# Side-chain replacements in a minibinder against a MaoC domain protein

The target is a MaoC domain protein from Peptoniphilus.

Target sequence: MYLEDYFVGQTFNIDSVKITEEHILEHAKKYDPRPFHLDKSVAEKTRFKKLFASGLMTLNVCWGEWVKTKIDEKGVIAGIGMDNIRWLAPVFADDELHSILTVSEITPSVKNPHGVVKFDMVSMNQNDEIVLTLTAIVLIAKNPSI

Starting minibinder sequence: ARRDSRFNISRAELRKIIRVILKHASSSKNPSDDDRKKRASLKRRFKKTKSMKDLAELLRELIRLLQRQRPSFW

This is the structural model for those sequences.
């Protein structure tokens, strides 16, 4: 989709992805090696009471499922940033995460063949508990055929 | 331009999601006076809101209310 194809309020549903213990351990070893993401006995002593995923893994998985839709692939120039990232509930092995993206703001450039689109992402588990919220800020090309 | 409709949700489905999130926001233990007023305003607006644009704005405001009310841990 090019810039002109978006409208404020447009909402995309992203199919569920299952979180595995193997992925939790593999991601944490590489990217967030906190003992409570790696060691069940350490995690049991936390307020979450069992091994839980890195919030960075949750972000990567949920955002990655949006990218895999290829909806923005033709128009996307670059990610500019992410704002207001919050991890509002823990993510455990065997959780199923689903996300929605809502277009919250569109700012066309007057001079340039692109604009900025803000997407509000909400990710929820199988119990409809919110695990992640963020705003993605993306530079998107205008349609070259218009 | 061709739209991939398998990912777009209806207004009714977006309203269902907002109802779930409103329920979670209503479970806050010690909301500030501003948070109580904002929650009541959002609830009233949700009943009257008809457009996808207004629902998206309501959702954005609701998410920010939740972020103020709940601890975030990663």
């Amino acid at each position: 989709m090019y810039l002109e194809d978006y409208f404020v309020g447009q909402t995309f549903n992203i199919d569920s992805v299952k979180i595995t213990e193997e992925h939790i351990l593999e991601h944490a070893k590489k990217y967030d090696p906190r003992p409570f993401h790696l060691d069940k006995s350490v995690a049991e002593k936390t307020r979450f009471k069992k091994l839980f995923a890195s919030g960075l893994m949750t972000l990567n998985v949920c955002w990655g499922e949006w990218v895999k839709t290829k909806i923005d692939e033709k128009g996307v120039i670059a990610g500019i940033g992410m704002d207001n990232i919050r991890w509002l509930a823990p993510v455990f092995a065997d959780d199923e995460l689903h996300s929605i993206l809502t277009v919250s703001e569109i700012t066309p450039s007057v001079k340039n063949p692109h604009g900025v689109v803000k997407f509000d992402m909400v990710s929820m588990n199988q119990n409809d508990e919110i695990v992640l919220t963020l705003t993605a800020i993306v530079l998107i090309a205008k349609n070259p055929s218009i | 331009a061709r739209r991939d409709s398998r990912f777009n949700i209806s207004r009714a489905e977006l309203r269902k999601i907002i109802r779930v999130i409103l329920k979670h926001a209503s479970s806050s233990k010690n909301p500030s006076d501003d948070d109580r007023k904002k929650r009541a305003s959002l609830k009233r607006r949700f009943k009257k809101t008809k457009s996808m644009k207004d629902l998206a704005e309501l959702l954005r405001e609701l998410i920010r209310l939740l972020q103020r009310q709940r601890p975030s841990f990663w």

All structures and outcomes here are computed predictions, and none has been measured in an experiment.

## 1. Asn8 to Glu and Lys53 to Asn

Introduced into the starting binder, Asn8 to Glu and Lys53 to Asn produce a predicted gain in binding. Loop residue 8 still lies against target Phe12 and now also hydrogen-bonds to target Gln10, whose amide suits a carboxylate partner. Residue 53, in helix 3, keeps its contact with target Val8.

Binder Leu14, Met52 and Leu59 pick up target Thr11, Phe7 and Thr102, respectively, while binder Ala56 eases away from target Gly9. Neither replacement can be credited alone, and both are carried forward in the running best.

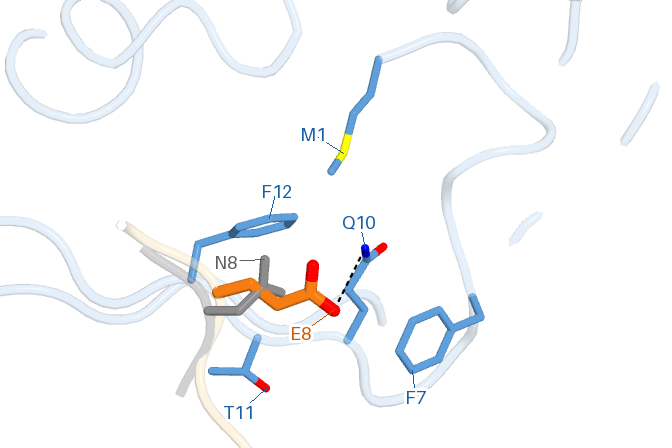
Asn8 to Glu near target Gln10 and Phe12, with the old side chain gray, the new one orange and target residues blue. The close-ups each come from a single predicted structure, whose polar contacts are dashed; only those that persist from model to model count as bonds in the text.

## 2. Met52 to Ile and Ser72 to Ala

Relative to the running best, Met52 to Ile with Ser72 to Ala weakens the modelled association. In helix 3, Ile52 retains target Gly9 but loses target Phe7. In the C-terminal loop, Ala72 lacks the hydroxyl that bonded to the backbone of target Trp87, and binder Trp74 loses its backbone hydrogen bonds to target His37 and Gly55. Serine may hold this tail in place, although either replacement could account for the loss. Neither is kept.

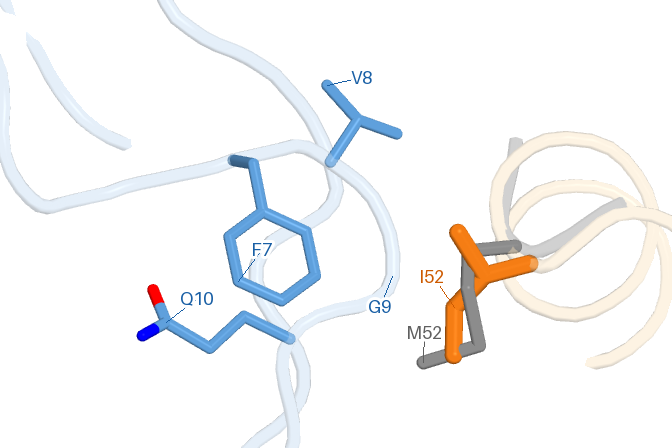
Met52 to Ile near target Phe7 and Gly9.

## 3. Arg3 to Phe and Leu59 to Asp

If Arg3 to Phe and Leu59 to Asp are introduced, the prediction is severely impaired binding. Loop residue Arg3 had no lasting partner, whereas Leu59 in helix 3 rested on target Thr102. The variant cannot be placed reliably on the target, so its contacts are unknown. Burying a charge at position 59 is a plausible cause, but the pair does not isolate it. Both are discarded.

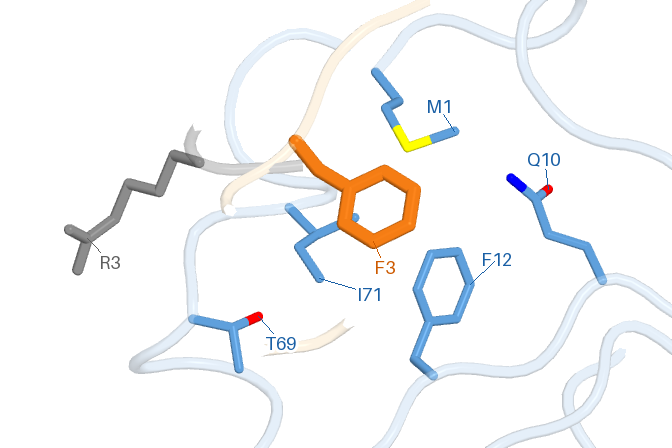
Arg3 to Phe, shown with target Met1, Phe12 and Ile71.

## 4. Phe7 to Gln and Ala56 to Ile

Phe7 to Gln with Ala56 to Ile is flagged for a large predicted loss of affinity. In the binder's N-terminal loop, Gln7 preserves the backbone hydrogen bond to target Asn13 and the contact with target Ile71, but gives up target Thr69. In helix 3, Ile56 presses on target Gly9, which alanine only grazed. The salt bridge from binder Arg6 to target Asp15 also disappears. Either the missing ring or the added bulk could be responsible, and the pair is dropped.

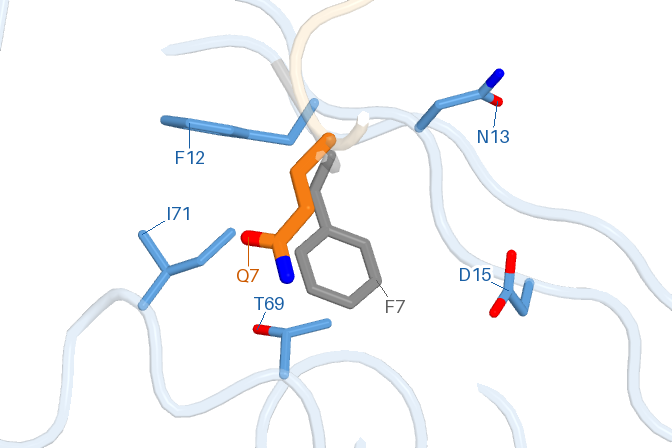
Binder Phe7 to Gln near target Asn13, Thr69 and Ile71.

## 5. Gln67 to Tyr

The Gln67 to Tyr variant's predicted affinity sinks far below the running best. At this helix 3 position, both residues touch target Arg86 and hydrogen-bond to target Thr133 and the backbone of target Asn84, so local contacts do not explain the result. Farther off, binder Leu59 leaves target Thr102, and binder Trp74 loses its bonds to target His37 and Gly55. The ring may fit only at the expense of these other sites. Gln67 stays.

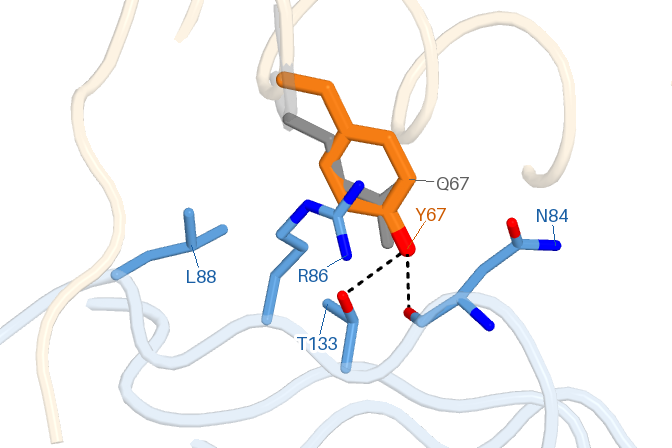
Gln67 to Tyr near target Asn84, Arg86 and Thr133.

## 6. Leu59 to Val

Incorporating Leu59 to Val is expected to reduce affinity. The shorter side chain scarcely reaches target Thr102, and binder Val20 loses target Asp128. New contacts, including those of binder Leu66 with target Leu88 and Ile130, apparently do not compensate. Leucine is retained, and its advantage probably lies in its reach and its greater suitability for a helix.

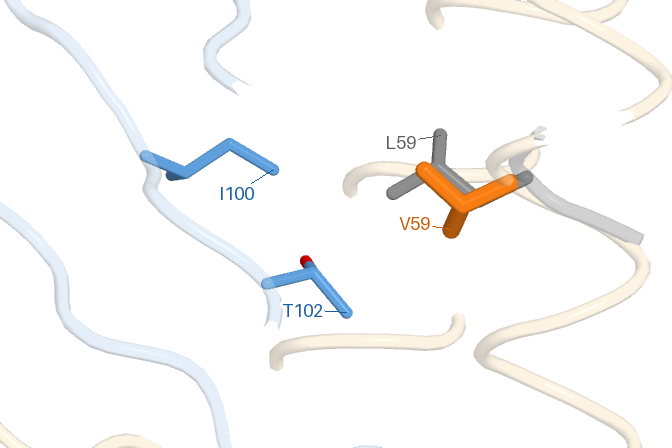
Leu59 to Val near target Ile100 and Thr102.

## 7. Ala56 to Ile

Introduced alone into the running best, Ala56 to Ile produces a large loss in predicted binding. Isoleucine again meets target Gly9, and the binder shifts. Binder Glu13 and Ile17 find new partners, but binder Arg6, Glu8 and Leu14 lose contacts with target Asp15, Gln10 and Thr11, respectively. A branched side chain seems to act as a wedge here, and it is rejected. It suffices for a loss like that of variant 4, leaving the separate cost of replacing binder Phe7 unknown.

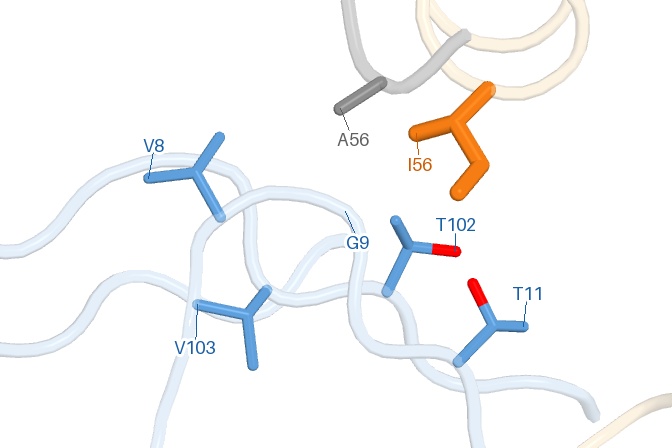
Ala56 to Ile near target Val8, Gly9 and Val103.

## 8. Phe73 to Tyr

Relative to the running best, Phe73 to Tyr leaves the computed association about the same. Either ring in the binder's tail lies against target Arg47 and Phe48, while the main chain bonds to that of target Trp87. The tyrosine hydroxyl adds a hydrogen bond to target Arg47, perhaps worth no more than the bonds to water it replaces. Phe73 remains.

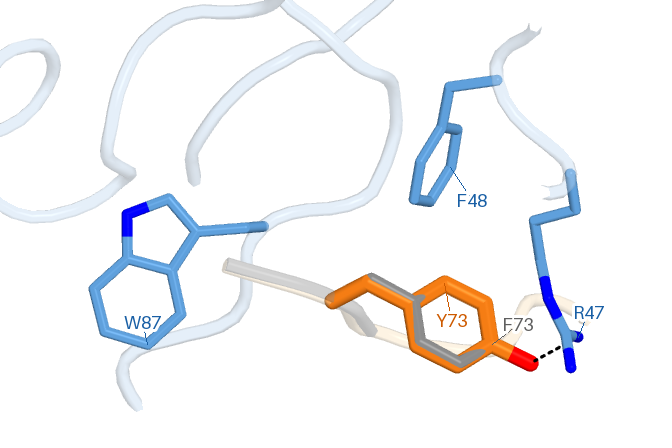
Phe73 to Tyr near target Arg47, Phe48 and Trp87.

## 9. His24 to Tyr

If His24 to Tyr is introduced, binding is predicted to improve. Histidine, in helix 1, touched target Asp128 and Glu129 and hydrogen-bonded to the former's backbone. Tyrosine gives up that bond and lies across target Glu129 and Ile130, while binder Arg64 gains a contact with target Asn84. Covering this partly nonpolar loop with a larger ring may be worth more than the polar bond. The variant becomes the running best.

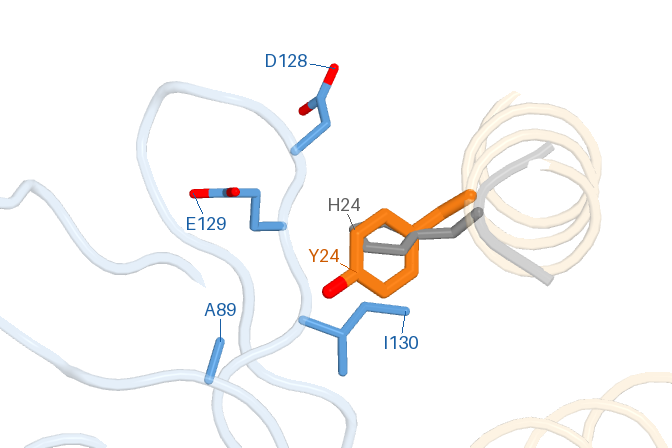
His24 to Tyr near target Asp128, Glu129 and Ile130.

## 10. Ala56 to Ser

Ala56 to Ser is flagged for a predicted loss of affinity. Serine adds a hydrogen bond to the backbone of target Val103, but binder Leu59 and Ile63 lose target Thr102 and Asp120, respectively. Together with the isoleucine result, this suggests that even modest growth at position 56 disturbs the binder's seating. Alanine is kept.

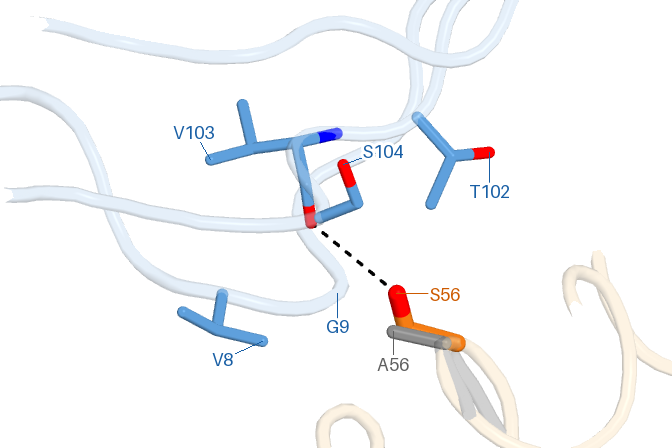
Ala56 to Ser near target Thr102 and Val103.

## 11. Val20 to Ile

The Val20 to Ile variant's computed affinity stays roughly level with the running best. Both side chains reach from helix 1 to target Asp128, a charged residue that presumably offers little to an extra nonpolar carbon. Binder Ile9 gains target Asn13 without evident benefit, and Val20 stays.

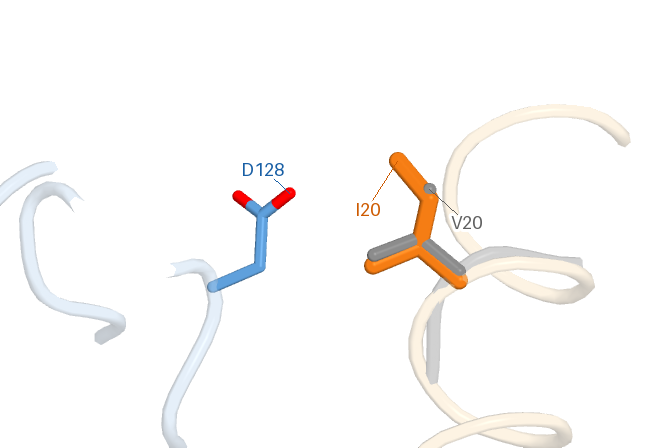
Val20 to Ile beside target Asp128.

## 12. Arg60 to Ile

Incorporating Arg60 to Ile is predicted to reduce affinity sharply. Arginine, in helix 3, only brushed target Asp120, whereas isoleucine settles against target Thr102 and Ser104. The binder shifts, and its Arg6, Glu8 and Leu14 lose the same contacts as in variant 7. Branching close to the helix backbone may again force a placement that suits the N-terminal region poorly. Arg60 is retained.

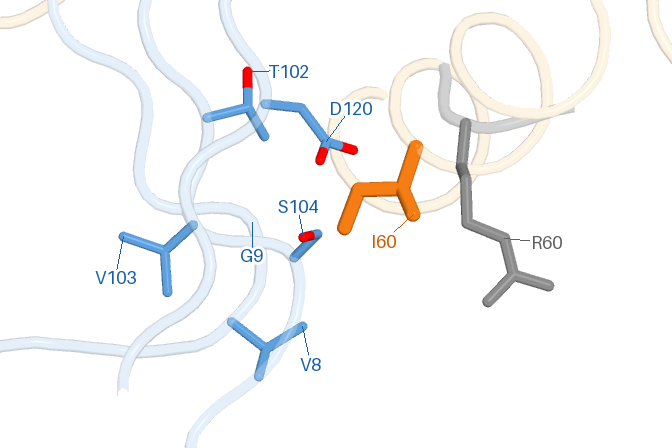
Arg60 to Ile near target Thr102, Ser104 and Asp120.

## 13. Asp4 to Glu and Arg70 to Gln

Introduced into the running best, Asp4 to Glu and Arg70 to Gln produce essentially no net change in predicted binding. Both loop positions were largely unengaged. Glu4 now touches target Met1 but approaches the like charge of target Asp5, while Gln70 hydrogen-bonds to the backbone of target Leu88. The effects may cancel, or each may be small. Neither replacement is adopted.

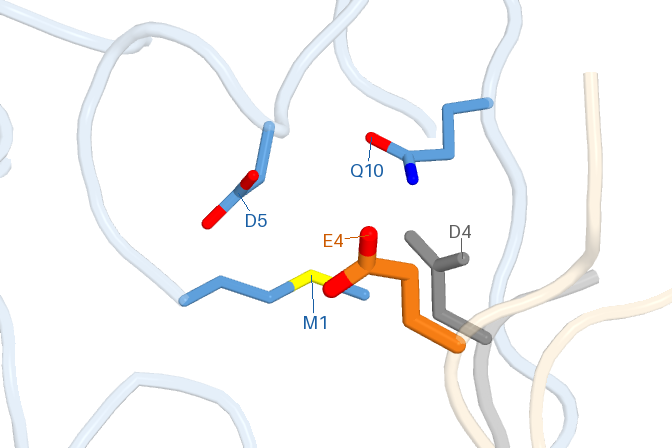
Asp4 to Glu near target Met1 and Asp5.

## 14. Glu8 to Gln and Asn53 to Leu

Relative to the running best, Glu8 to Gln with Asn53 to Leu greatly weakens the modelled association. Gln8 keeps target Gln10 and Phe12 and forms a hydrogen bond to the former, which Glu8 no longer makes in the running best. Leu53 touches target Val8, as asparagine did. Binder Ile63 loses target Asp120, but the contacts hardly explain so large a decline. Both replacements are dropped.

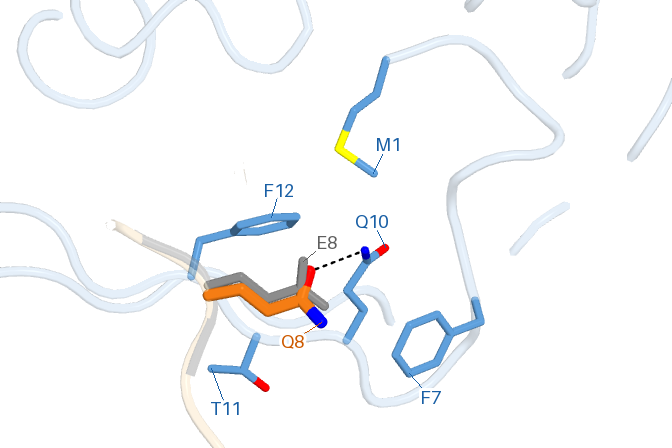
Glu8 to Gln near target Gln10 and Phe12.

## 15. Glu8 to Gln and Arg15 to Glu

If Glu8 to Gln and Arg15 to Glu are introduced, the expected result is impaired binding. Gln8 again bonds to target Gln10, and position 15 in helix 1 has no persistent target contact before or after. The shared replacement hints that the charge of Glu8 matters, but it is never changed alone, and the charge reversal at position 15 could contribute. The running best stands.

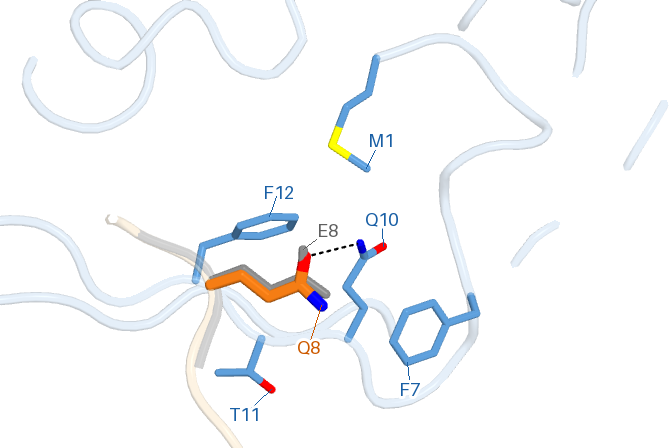
Glu8 to Gln, shown with target Gln10, Thr11 and Phe12.

## 16. Ile63 to Thr

Ile63 to Thr is flagged for a computed loss of affinity. From helix 3, isoleucine spanned the target's strand residues Asp120, Val122 and Thr133, but threonine reaches only the last. The smaller, more polar side chain probably covers the patch around target Val122 less well. Ile63 is kept.

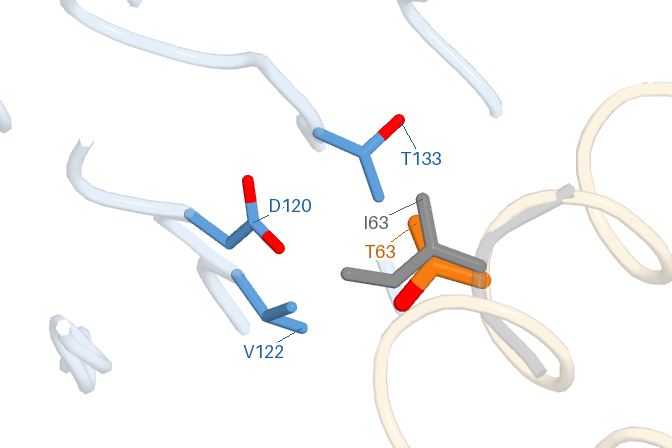
Ile63 to Thr near target Asp120, Val122 and Thr133.

## 17. Phe73 to Tyr in the Tyr24 background

With binder Tyr24 now present, the Phe73 to Tyr variant's predicted affinity again stays about level with the running best. The ring contacts persist and the hydrogen bond to target Arg47 reappears, while binder Arg64 loses target Asn84. The hydroxyl seems dispensable and is not carried forward.

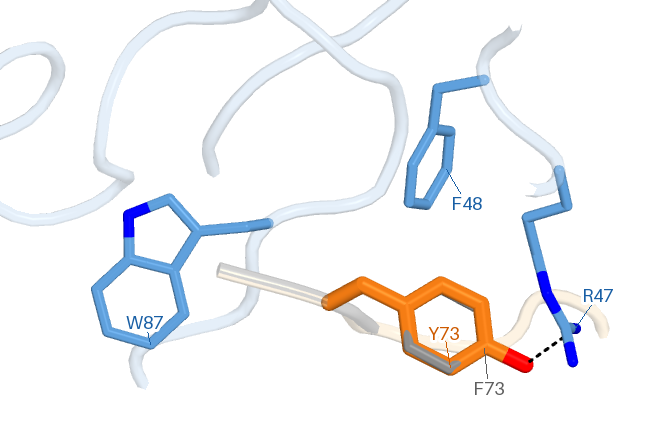
Phe73 to Tyr, shown with target Arg47, Phe48 and Trp87.

## 18. Phe73 to Leu

Incorporating Phe73 to Leu is expected to reduce affinity greatly. Leucine makes only glancing contact with target Arg47 and Phe48, and binder Met52, Arg64 and Ser72 also lose contacts. Since tyrosine is tolerated, the site appears to need an aromatic ring, whose flat face suits both arginine and phenylalanine neighbours. Phe73 stays.

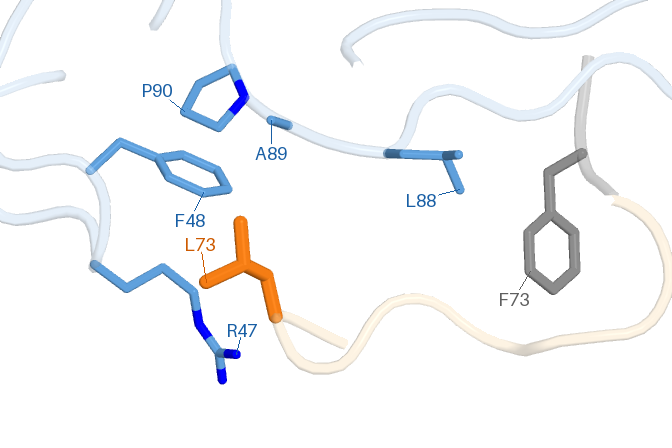
Phe73 to Leu near target Arg47, Phe48 and Leu88, with the old binder superimposed on the new pose.

## The resulting design

The best design overall is variant 9, which carries Asn8 to Glu, His24 to Tyr and Lys53 to Asn. It is predicted to bind far better than the starting design, and its interface is modelled with confidence.

Final sequence: ARRDSRFEISRAELRKIIRVILKYASSSKNPSDDDRKKRASLKRRFKKTKSMNDLAELLRELIRLLQRQRPSFW

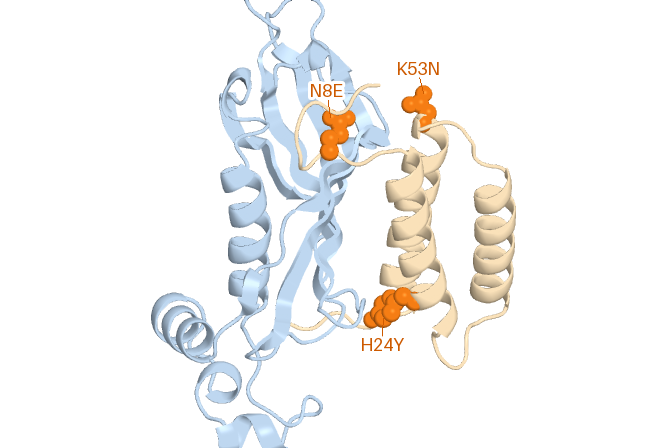
The whole final complex, with the target pale blue, the binder pale orange and side chains that differ from the start as orange spheres.

## What this target wants from a binder

In the binder's N-terminal loop, the predictions favor Glu8 against target Gln10 and Phe12, although its benefit is seen only together with binder Asn53. Around it, binder Phe7 and Ile9 pair backbones with target Asn13 and Thr11, and binder Arg6 forms a salt bridge with target Asp15. In helix 1, tyrosine is preferred to histidine at position 24, over target Glu129 and Ile130.

Along binder helix 3, the predictions favor a small alanine at 56, full-length nonpolar side chains at 59 and 63, and the flexible, polar Arg60 and Gln67. The tail does best with an aromatic ring at 73 against target Arg47 and Phe48, flanked by the hydrogen bonds of binder Ser72 and Trp74.

The replacements to avoid, on these predictions, are larger residues at 56, shorter ones at 59 or 63, isoleucine at 60, tyrosine at 67 and leucine at 73. An added hydrogen bond is not enough to justify a replacement, especially when it costs packing elsewhere.